# Shaping a nanobody against a Streptosporangiales immunity protein

The target was immunity protein 35 of a polymorphic toxin system from Streptosporangiales: MRTSQSVKEQQRAYAQRLLTALREELALRDVPAVLVVAEDGRPALDVTDSRCRMRRVFVQLPFCWFYWGDQSDERVSFLKMPIAVDRIEQAAREGWHEGEQGELSIDLDKIVDAYRG

The starting binder was a 125-residue nanobody: AVQLQASGGGFVQPGGSLRLSCAASGFTFSLLAMGWFRQAPGKEREFVSAIGTRIGFTYYADSVKGRFTISRDNSKNTVYLQMNSLRAEDTATYYCAADDRGGYDVDDESAYNYWGQGTQVTVSS

This is the structural model for those sequences.
């Protein structure tokens, strides 16, 4: 693995800016959200749903996603920020899926097919 | 099959400038990232710069920050590397690479599925 400290810093800076913008928009809509740094160093936004349950929103830079789980309805493109904010507000108002947050990691090929289709 | 055609290399004096181009064709999905790597004789290939093709986030190796600028023209499916203030240590074969799978370690060769043939850059007095 050759990811340098400088590239990781650049990636974290992009993610931090995006999550900050998301937090500001959610605050205008009275959706509780707190910027955090996960244990693995990734910037994240902890968003609270209508039942006081939390999901941790991360950024996937290559696909331009905000995501908070591993299901296809637990991600949204930030290419159009107002649409992404609306989708996350709606998901929080409806309530997060039951159970623990799924991890979006190794199986990106399946996720890519869903978005390319 | 995806084809990457790199061009723009040449001979230049120290302090000079060159602009590399990499045109992509033959893909059935949008590429997610394109990048430049370089290899000097007797050395391992090293990361230079990368750009995301959707929003255009840019990444640079420390050795080229402030001197090189990566950019893209999505209408031509082409990325460019503007190399300014060139130094002897920039002498290398420059390879264009592309990724359609979403690898997040953009400075790792394993993140890239497609590679061009390379273009030679020589910086010498």
């Amino acid at each position: 693995m050759r990811t340098s400290q400088s590239v990781k810093e650049q990636q974290r800076a992009y993610a931090q800016r995006l999550l900050t913008a998301l937090r500001e928009e959610l605050a205008l809509r009275d959706v509780p959200a707190v910027l955090v740094v996960a244990e693995d160093g990734r910037p994240a936004l902890d968003v609270t749903d209508s039942r006081c349950r939390m999901r941790r929103v991360f950024v996937q830079l290559p696909f331009c996603w905000f995501y908070w789980g591993d299901q296809s309805d637990e991600r949204v493109s930030f290419l159009k920020m107002p649409i992404a904010v609306d989708r996350i507000e709606q998901a929080a108002r409806e309530g997060w899926h039951e159970g623990e947050q799924g991890e979006l990691s190794i199986d990106l090929d399946k996720i890519v097919d869903a978005y390319r289709g | 099959a995806v084809q990457l055609q790199a061009s723009g290399g040449g001979f230049v004096q120290p302090g000079g400038s060159l602009r590399l181009s990499c045109a992509a064709s033959g893909f059935t999905f949008s590429l997610l990232a394109m990048g430049w790597f370089r290899q000097a004789p007797g050395k391992e290939r090293e990361f230079v710069s990368a750009i995301g093709t959707r929003i255009g986030f840019t990444y640079y190796a420390d050795s080229v920050k402030g001197r090189f600028t990566i950019s893209r023209d999505n209408s031509k499916n082409t990325v460019y590397l503007q190399m300014n203030s060139l130094r002897a240590e920039d002498t290398a074969t420059y390879y264009c690479a592309a990724d359609d799978r979403g690898g997040y370690d953009v400075d790792d060769e394993s993140a890239y599925n497609y590679w061009g043939q390379g273009t030679q850059v020589t910086v010498s007095s």

The target site combined a helix bearing Val7, Gln10, Gln11 and Tyr14, a hydrophobic patch of Leu61, Pro62, Phe63, Cys64, Phe78 and Leu79, and residues near both termini. Numbering is sequential along each chain, without an antibody scheme.

All structures and outcomes here were computed, not measured. Each candidate was built from, and compared with, the best design so far, called the template.

## 1. T58M and R101Y

Binder Thr58 hydrogen-bonded to target Tyr14, and binder Arg101 formed a salt bridge with target Asp109. Put simply, the pair left predicted binding about the same, and the template stayed. Met58 kept only the backbone hydrogen bond, while Tyr101 lay against target Val112. New packing may have offset the lost polar contacts.

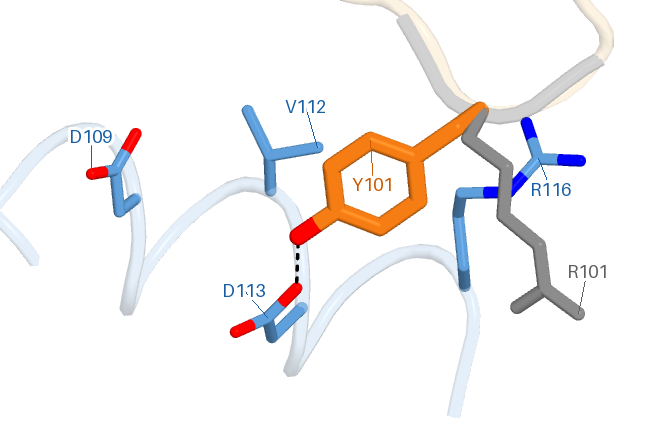
R101Y near target Asp109 and Val112, with the old binder overlaid on the new pose (old side chain gray, new orange, target blue). Here and below, any dashes link polar atoms that lie close in one sampled model; some don't hold up in repeat predictions, and the text doesn't count them.

## 2. F29H, Y59H and D100K

Binder Phe29 and the Asp100 backbone contacted target Arg116, while binder Tyr59 rested on target Gln11 and Tyr14. When these mutations entered the template, predicted binding weakened greatly. No reliable pose emerged, so contacts could not explain the loss.

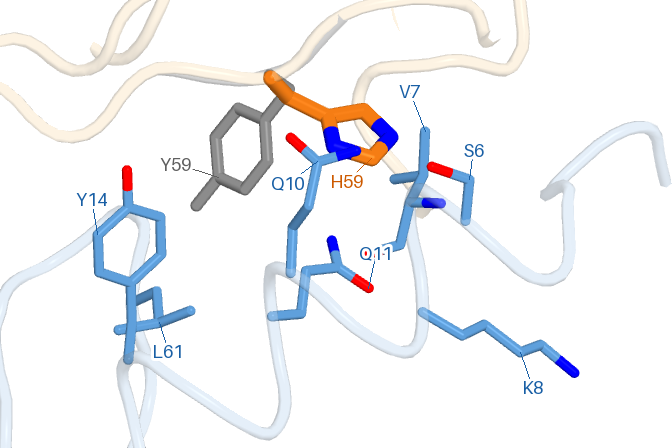
Y59H overlaid on the template's pose, near target Gln10, Gln11 and Tyr14.

## 3. F29E, Y59V and R101M

Binder Phe29 touched target Arg116, Tyr59 the target helix, and Arg101 target Asp109. In terms of predicted binding, this was a step backward. Glu29 found no steady partner, Met101 met target Leu108, and Val59 touched target Val7 and Gln10. Binder positions 58 and 59 both lost hold of target Tyr14, a plausible but unisolated cause.

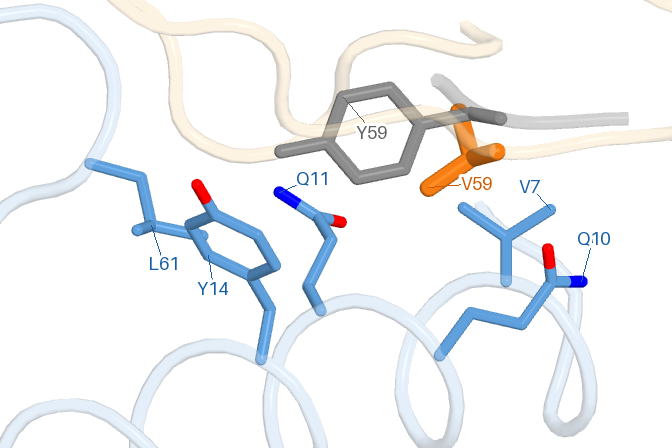
Y59V beside target Val7, Gln10 and Tyr14.

## 4. F29R

Binder Phe29, in CDR1, leaned on target Arg116. When F29R was modeled, the complex was essentially unaffected, and the template stayed. Arg29 touched target Val112 and Arg116, the extra packing perhaps balancing repulsion between the arginines.

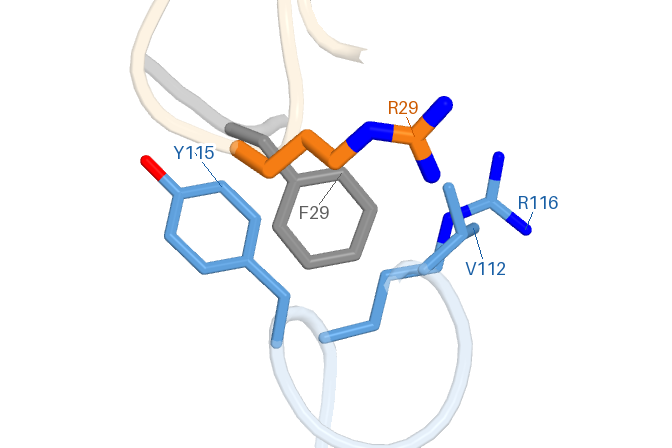
F29R beside target Val112, Tyr115 and Arg116.

## 5. Y59S, G102Y and D108M

Binder Tyr59 covered target Gln11 and Tyr14, while binder Gly102 grazed the target around Pro62 and Asp108 skimmed its N-terminus. These mutations were expected to weaken the complex severely. The pose was uncertain; losing one ring and crowding in another were both possible causes.

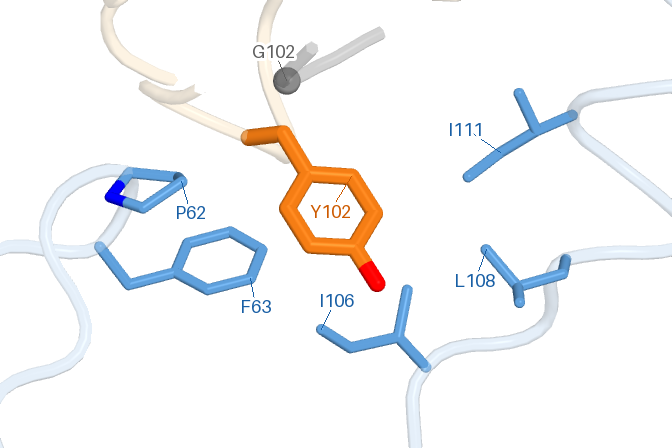
G102Y near target Pro62, Phe63 and Leu108.

## 6. D100T, Y104R and D107N

In the binder's CDR3, Asp100 and Tyr104 made backbone hydrogen bonds to target Arg116 and Gln11 respectively, and Asp107 bonded to target Thr3 and Ser4. This candidate was predicted to bind more loosely. Without a dependable pose, no single mutation could be blamed.

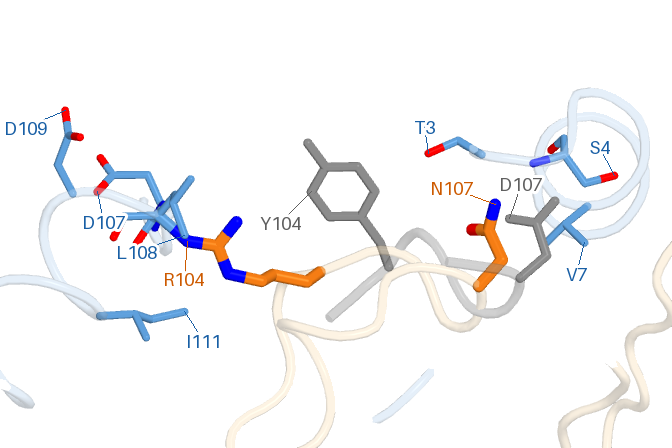
D107N and Y104R, with target Thr3, Ser4, Asp107 and Ile111.

## 7. F57Y, Y59L and D107R

Binder Phe57 nestled among target Tyr14, Leu61 and Phe78, while binder Tyr59 and Asp107 held the target's N-terminal stretch. Put simply, the trio made the modeled binder stick far less tightly. It could not be placed reliably, perhaps because several contacts were disturbed together.

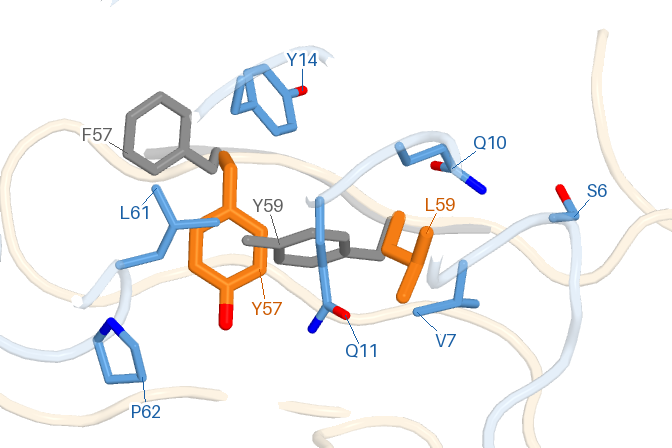
F57Y and Y59L overlaid on the template's pose, near target Gln11, Tyr14 and Leu61.

## 8. G102A

Binder Gly102 only brushed target Gln60, Pro62, Phe63 and Leu108. When G102A was introduced, predicted binding was essentially unchanged, and the mutation was dropped. Ala102 met target Phe63, apparently too small a gain to matter.

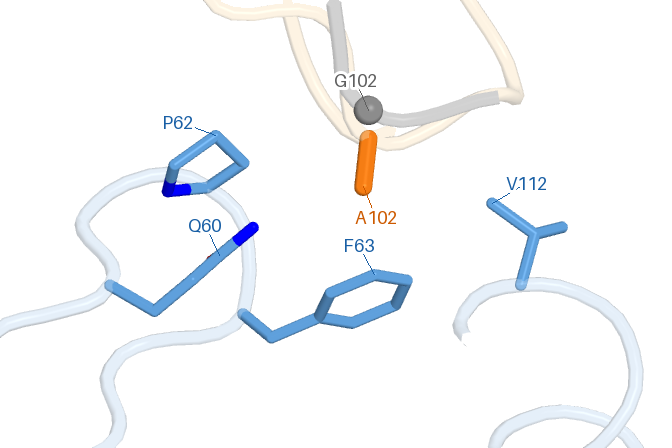
G102A beside target Gln60, Pro62 and Phe63.

## 9. G103A and V106I

Binder Gly103 grazed target Pro62, and binder Val106 grazed target Val7 and Gln11. In terms of predicted binding, the pair was an improvement, and this became the template. Both new residues remained peripheral, but binder Tyr104 now packed against target Gln11. The larger side chains may have steadied CDR3, though neither was tested alone.

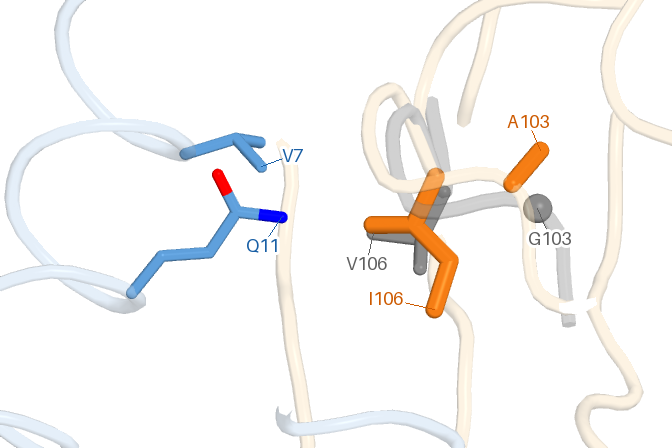
V106I and G103A, with target Val7 and Gln11.

## 10. F29S, L32I and I55R

Binder Phe29 and Leu32 touched target Arg116 and Phe63 respectively, and binder Ile55 sat against target Cys64, Phe78 and Leu79. When these mutations were modeled, the complex was strongly destabilized. No trustworthy pose remained to show why, although losing the hydrophobic contacts of Ile55 was one possibility.

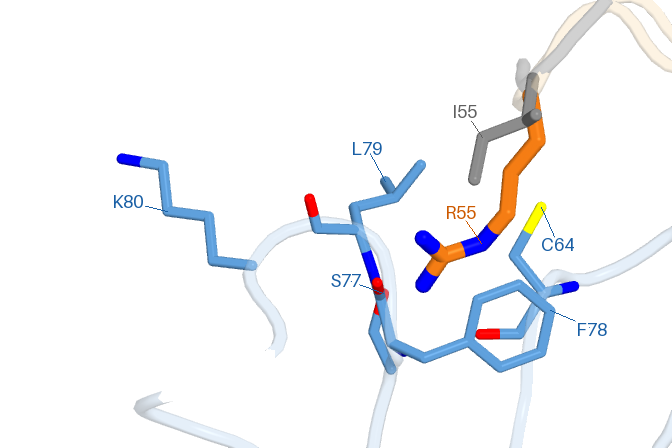
I55R overlaid on the template's pose, near target Cys64, Phe78 and Leu79.

## 11. L32I

Binder Leu32 rested on target Phe63. Alone, L32I was expected to leave the complex about as stable, so the template stayed. Ile32 reached target Pro62 as well, and the two similar hydrophobic side chains seemed interchangeable.

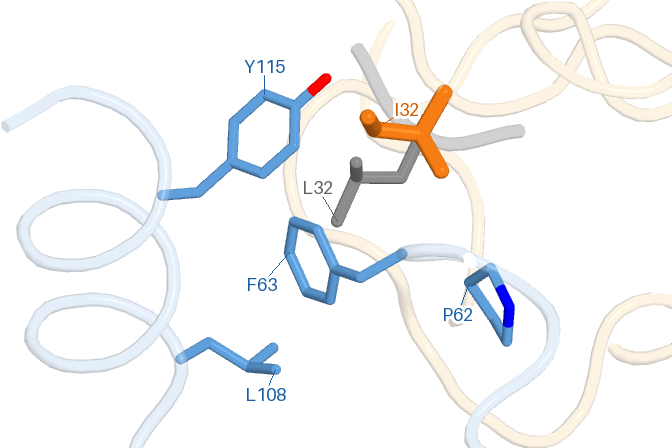
L32I beside target Pro62 and Phe63.

## 12. I55R

Binder Ile55 covered target Cys64, Phe78 and Leu79. With I55R alone, the nanobody was predicted to bind far more loosely. Arg55 scarcely reached target Leu79, and binder Leu32 lost target Phe63. In this template, a charged side chain apparently gave up hydrophobic packing without adequate compensation.

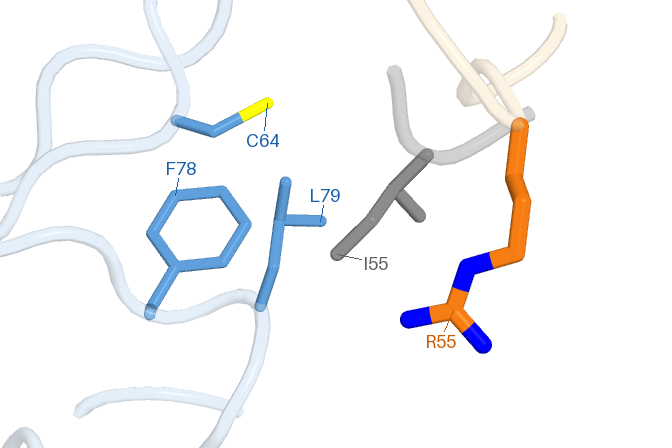
I55R beside target Cys64, Phe78 and Leu79.

## 13. F57I

Binder Phe57 bridged target Tyr14, Leu61 and Phe78. Put simply, F57I made the modeled binder stick much less tightly. Ile57 retained only Tyr14, and binder Thr58 and Tyr59 each lost a contact with that target residue. The broad, flat ring probably spanned helix and patch as isoleucine could not.

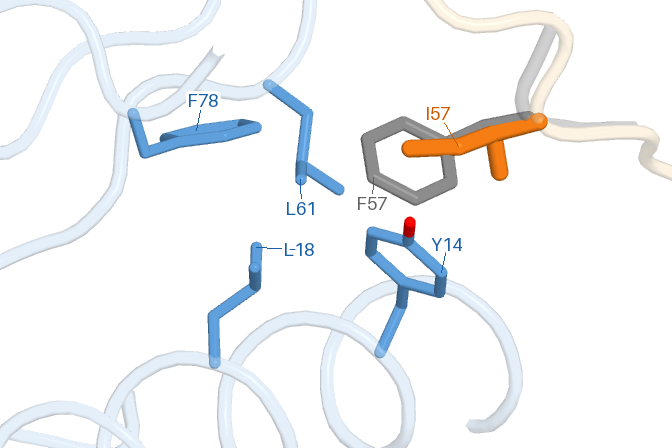
F57I among target Tyr14, Leu18, Leu61 and Phe78.

## 14. R54P and I55R

Binder Arg54 lay against target Tyr115, and binder Ile55 against the hydrophobic patch. When both mutations entered the template, predicted binding fell sharply. The pose was unresolved, and since I55R alone had been so costly, the proline's effect remained unclear.

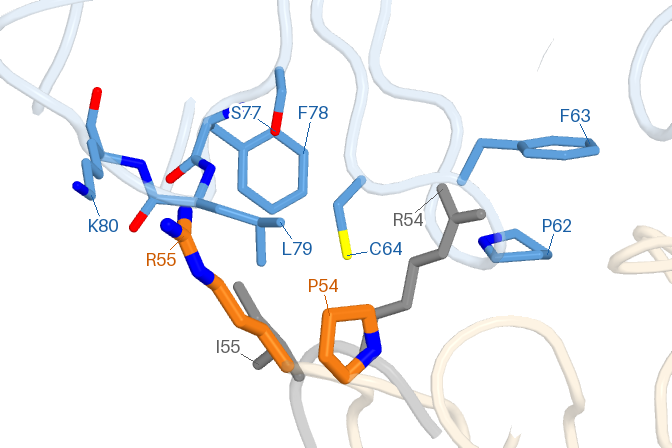
I55R and R54P overlaid on the template's pose, near target Phe63, Cys64 and Leu79.

## 15. L32I, G52N and I55R

Binder Leu32 touched target Phe63, binder Gly52 had no steady partner, and Ile55 covered the patch. In terms of predicted binding, this was an improvement, and all three mutations joined the template.

Asn52 hydrogen-bonded to the backbone of target Pro62, against which binder Ile32 and Tyr104 also packed. Arg55 rested on target Leu79. Because L32I alone was neutral and I55R alone harmful, the new hydrogen bond may have anchored CDR2 enough to accommodate arginine. G52N was never tested alone, however, so the credit belonged to the combination.

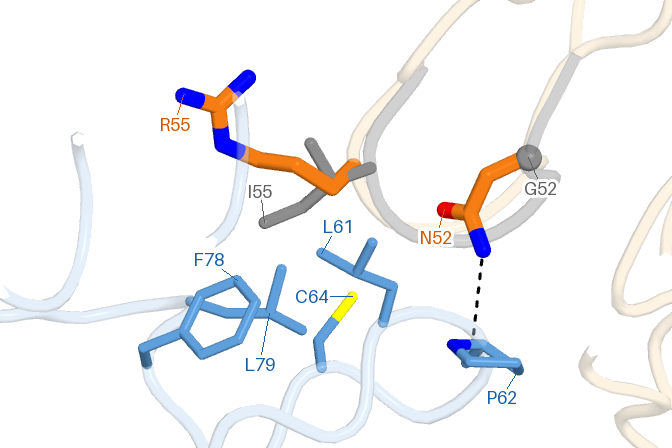
I55R and G52N near target Pro62, Phe78 and Leu79.

## 16. R54P

Binder Arg54 now only skimmed target Pro62, Phe63, Cys64 and Leu79. When R54P was modeled, the complex was stabilized, and the mutation was kept. Pro54 packed against target Leu79, while binder Tyr59 gained target Val7 and binder Tyr104 gained target Asp107. A compact, rigid ring probably suited the patch better than a loosely held charge. Candidate 14 had carried the same proline without Ile32 and Asn52, suggesting that the surrounding residues mattered.

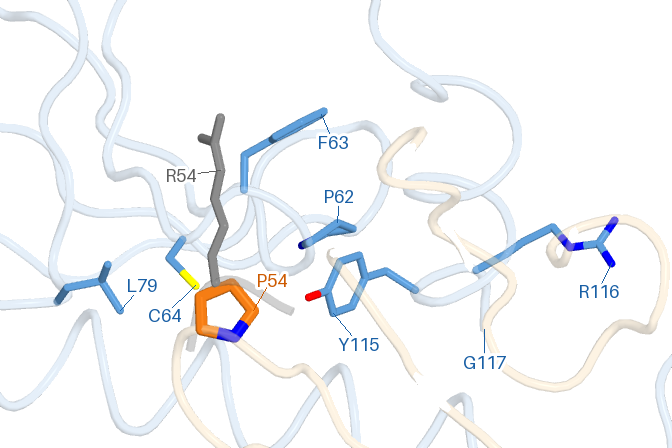
R54P near target Pro62, Phe63, Cys64 and Leu79.

## 17. I32P and R55I

Binder Ile32 contacted target Pro62 and Phe63, and binder Arg55 contacted target Leu79. The pair was expected to weaken the complex and was not kept. Ile55 recovered its original partners, but Pro32 hardly reached the target, and binder Phe57 lost target Phe78. Proline may have cost packing or distorted CDR1, though the two effects were not separated.

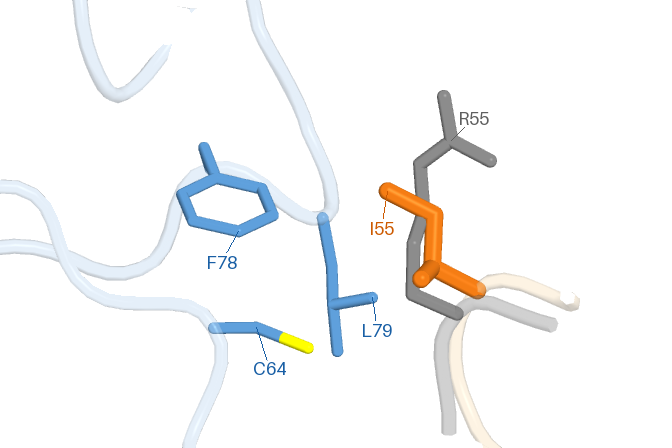
R55I beside target Cys64, Phe78 and Leu79.

## The final design and what the target wants

Candidate 16 was the best overall, with a confidently modeled interface and far better predicted binding than the start. It carried L32I, G52N, R54P, I55R, G103A and V106I.

Its sequence was: AVQLQASGGGFVQPGGSLRLSCAASGFTFSLIAMGWFRQAPGKEREFVSAINTPRGFTYYADSVKGRFTISRDNSKNTVYLQMNSLRAEDTATYYCAADDRGAYDIDDESAYNYWGQGTQVTVSS

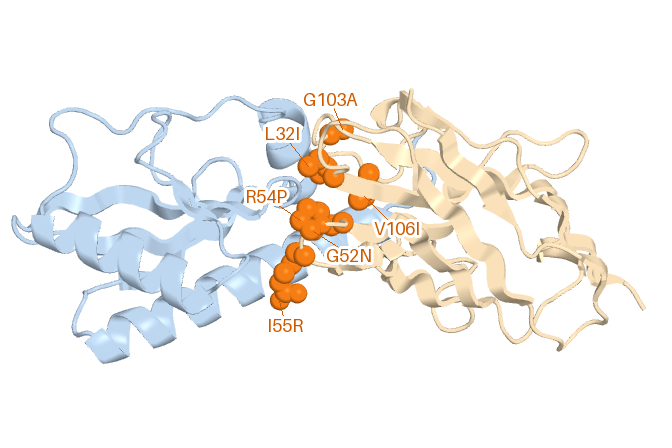
The final complex, with the target pale blue, the binder pale orange and the mutated side chains as orange spheres.

The predictions favored an aromatic core on the binder. Phe57 joined target Tyr14 and Leu18 to Leu61 and Phe78, binder Tyr59 lay along the target helix, and binder Tyr104 reached from target Gln11 to Ile111. Only Phe57 was tested alone, but every candidate replacing one of these three fared worse.

Around the hydrophobic patch, they favored leucine or isoleucine at binder position 32, Asn52 bonding to the target backbone and, in that setting, Pro54. Ala103 and Ile106 helped as a pair, while positions 29, 58, 101 and 102 tolerated some changes. The predictions argued against removing the core rings, against proline at 32 (at least alongside Ile55), and against arginine at 55 without the accompanying Ile32 and Asn52.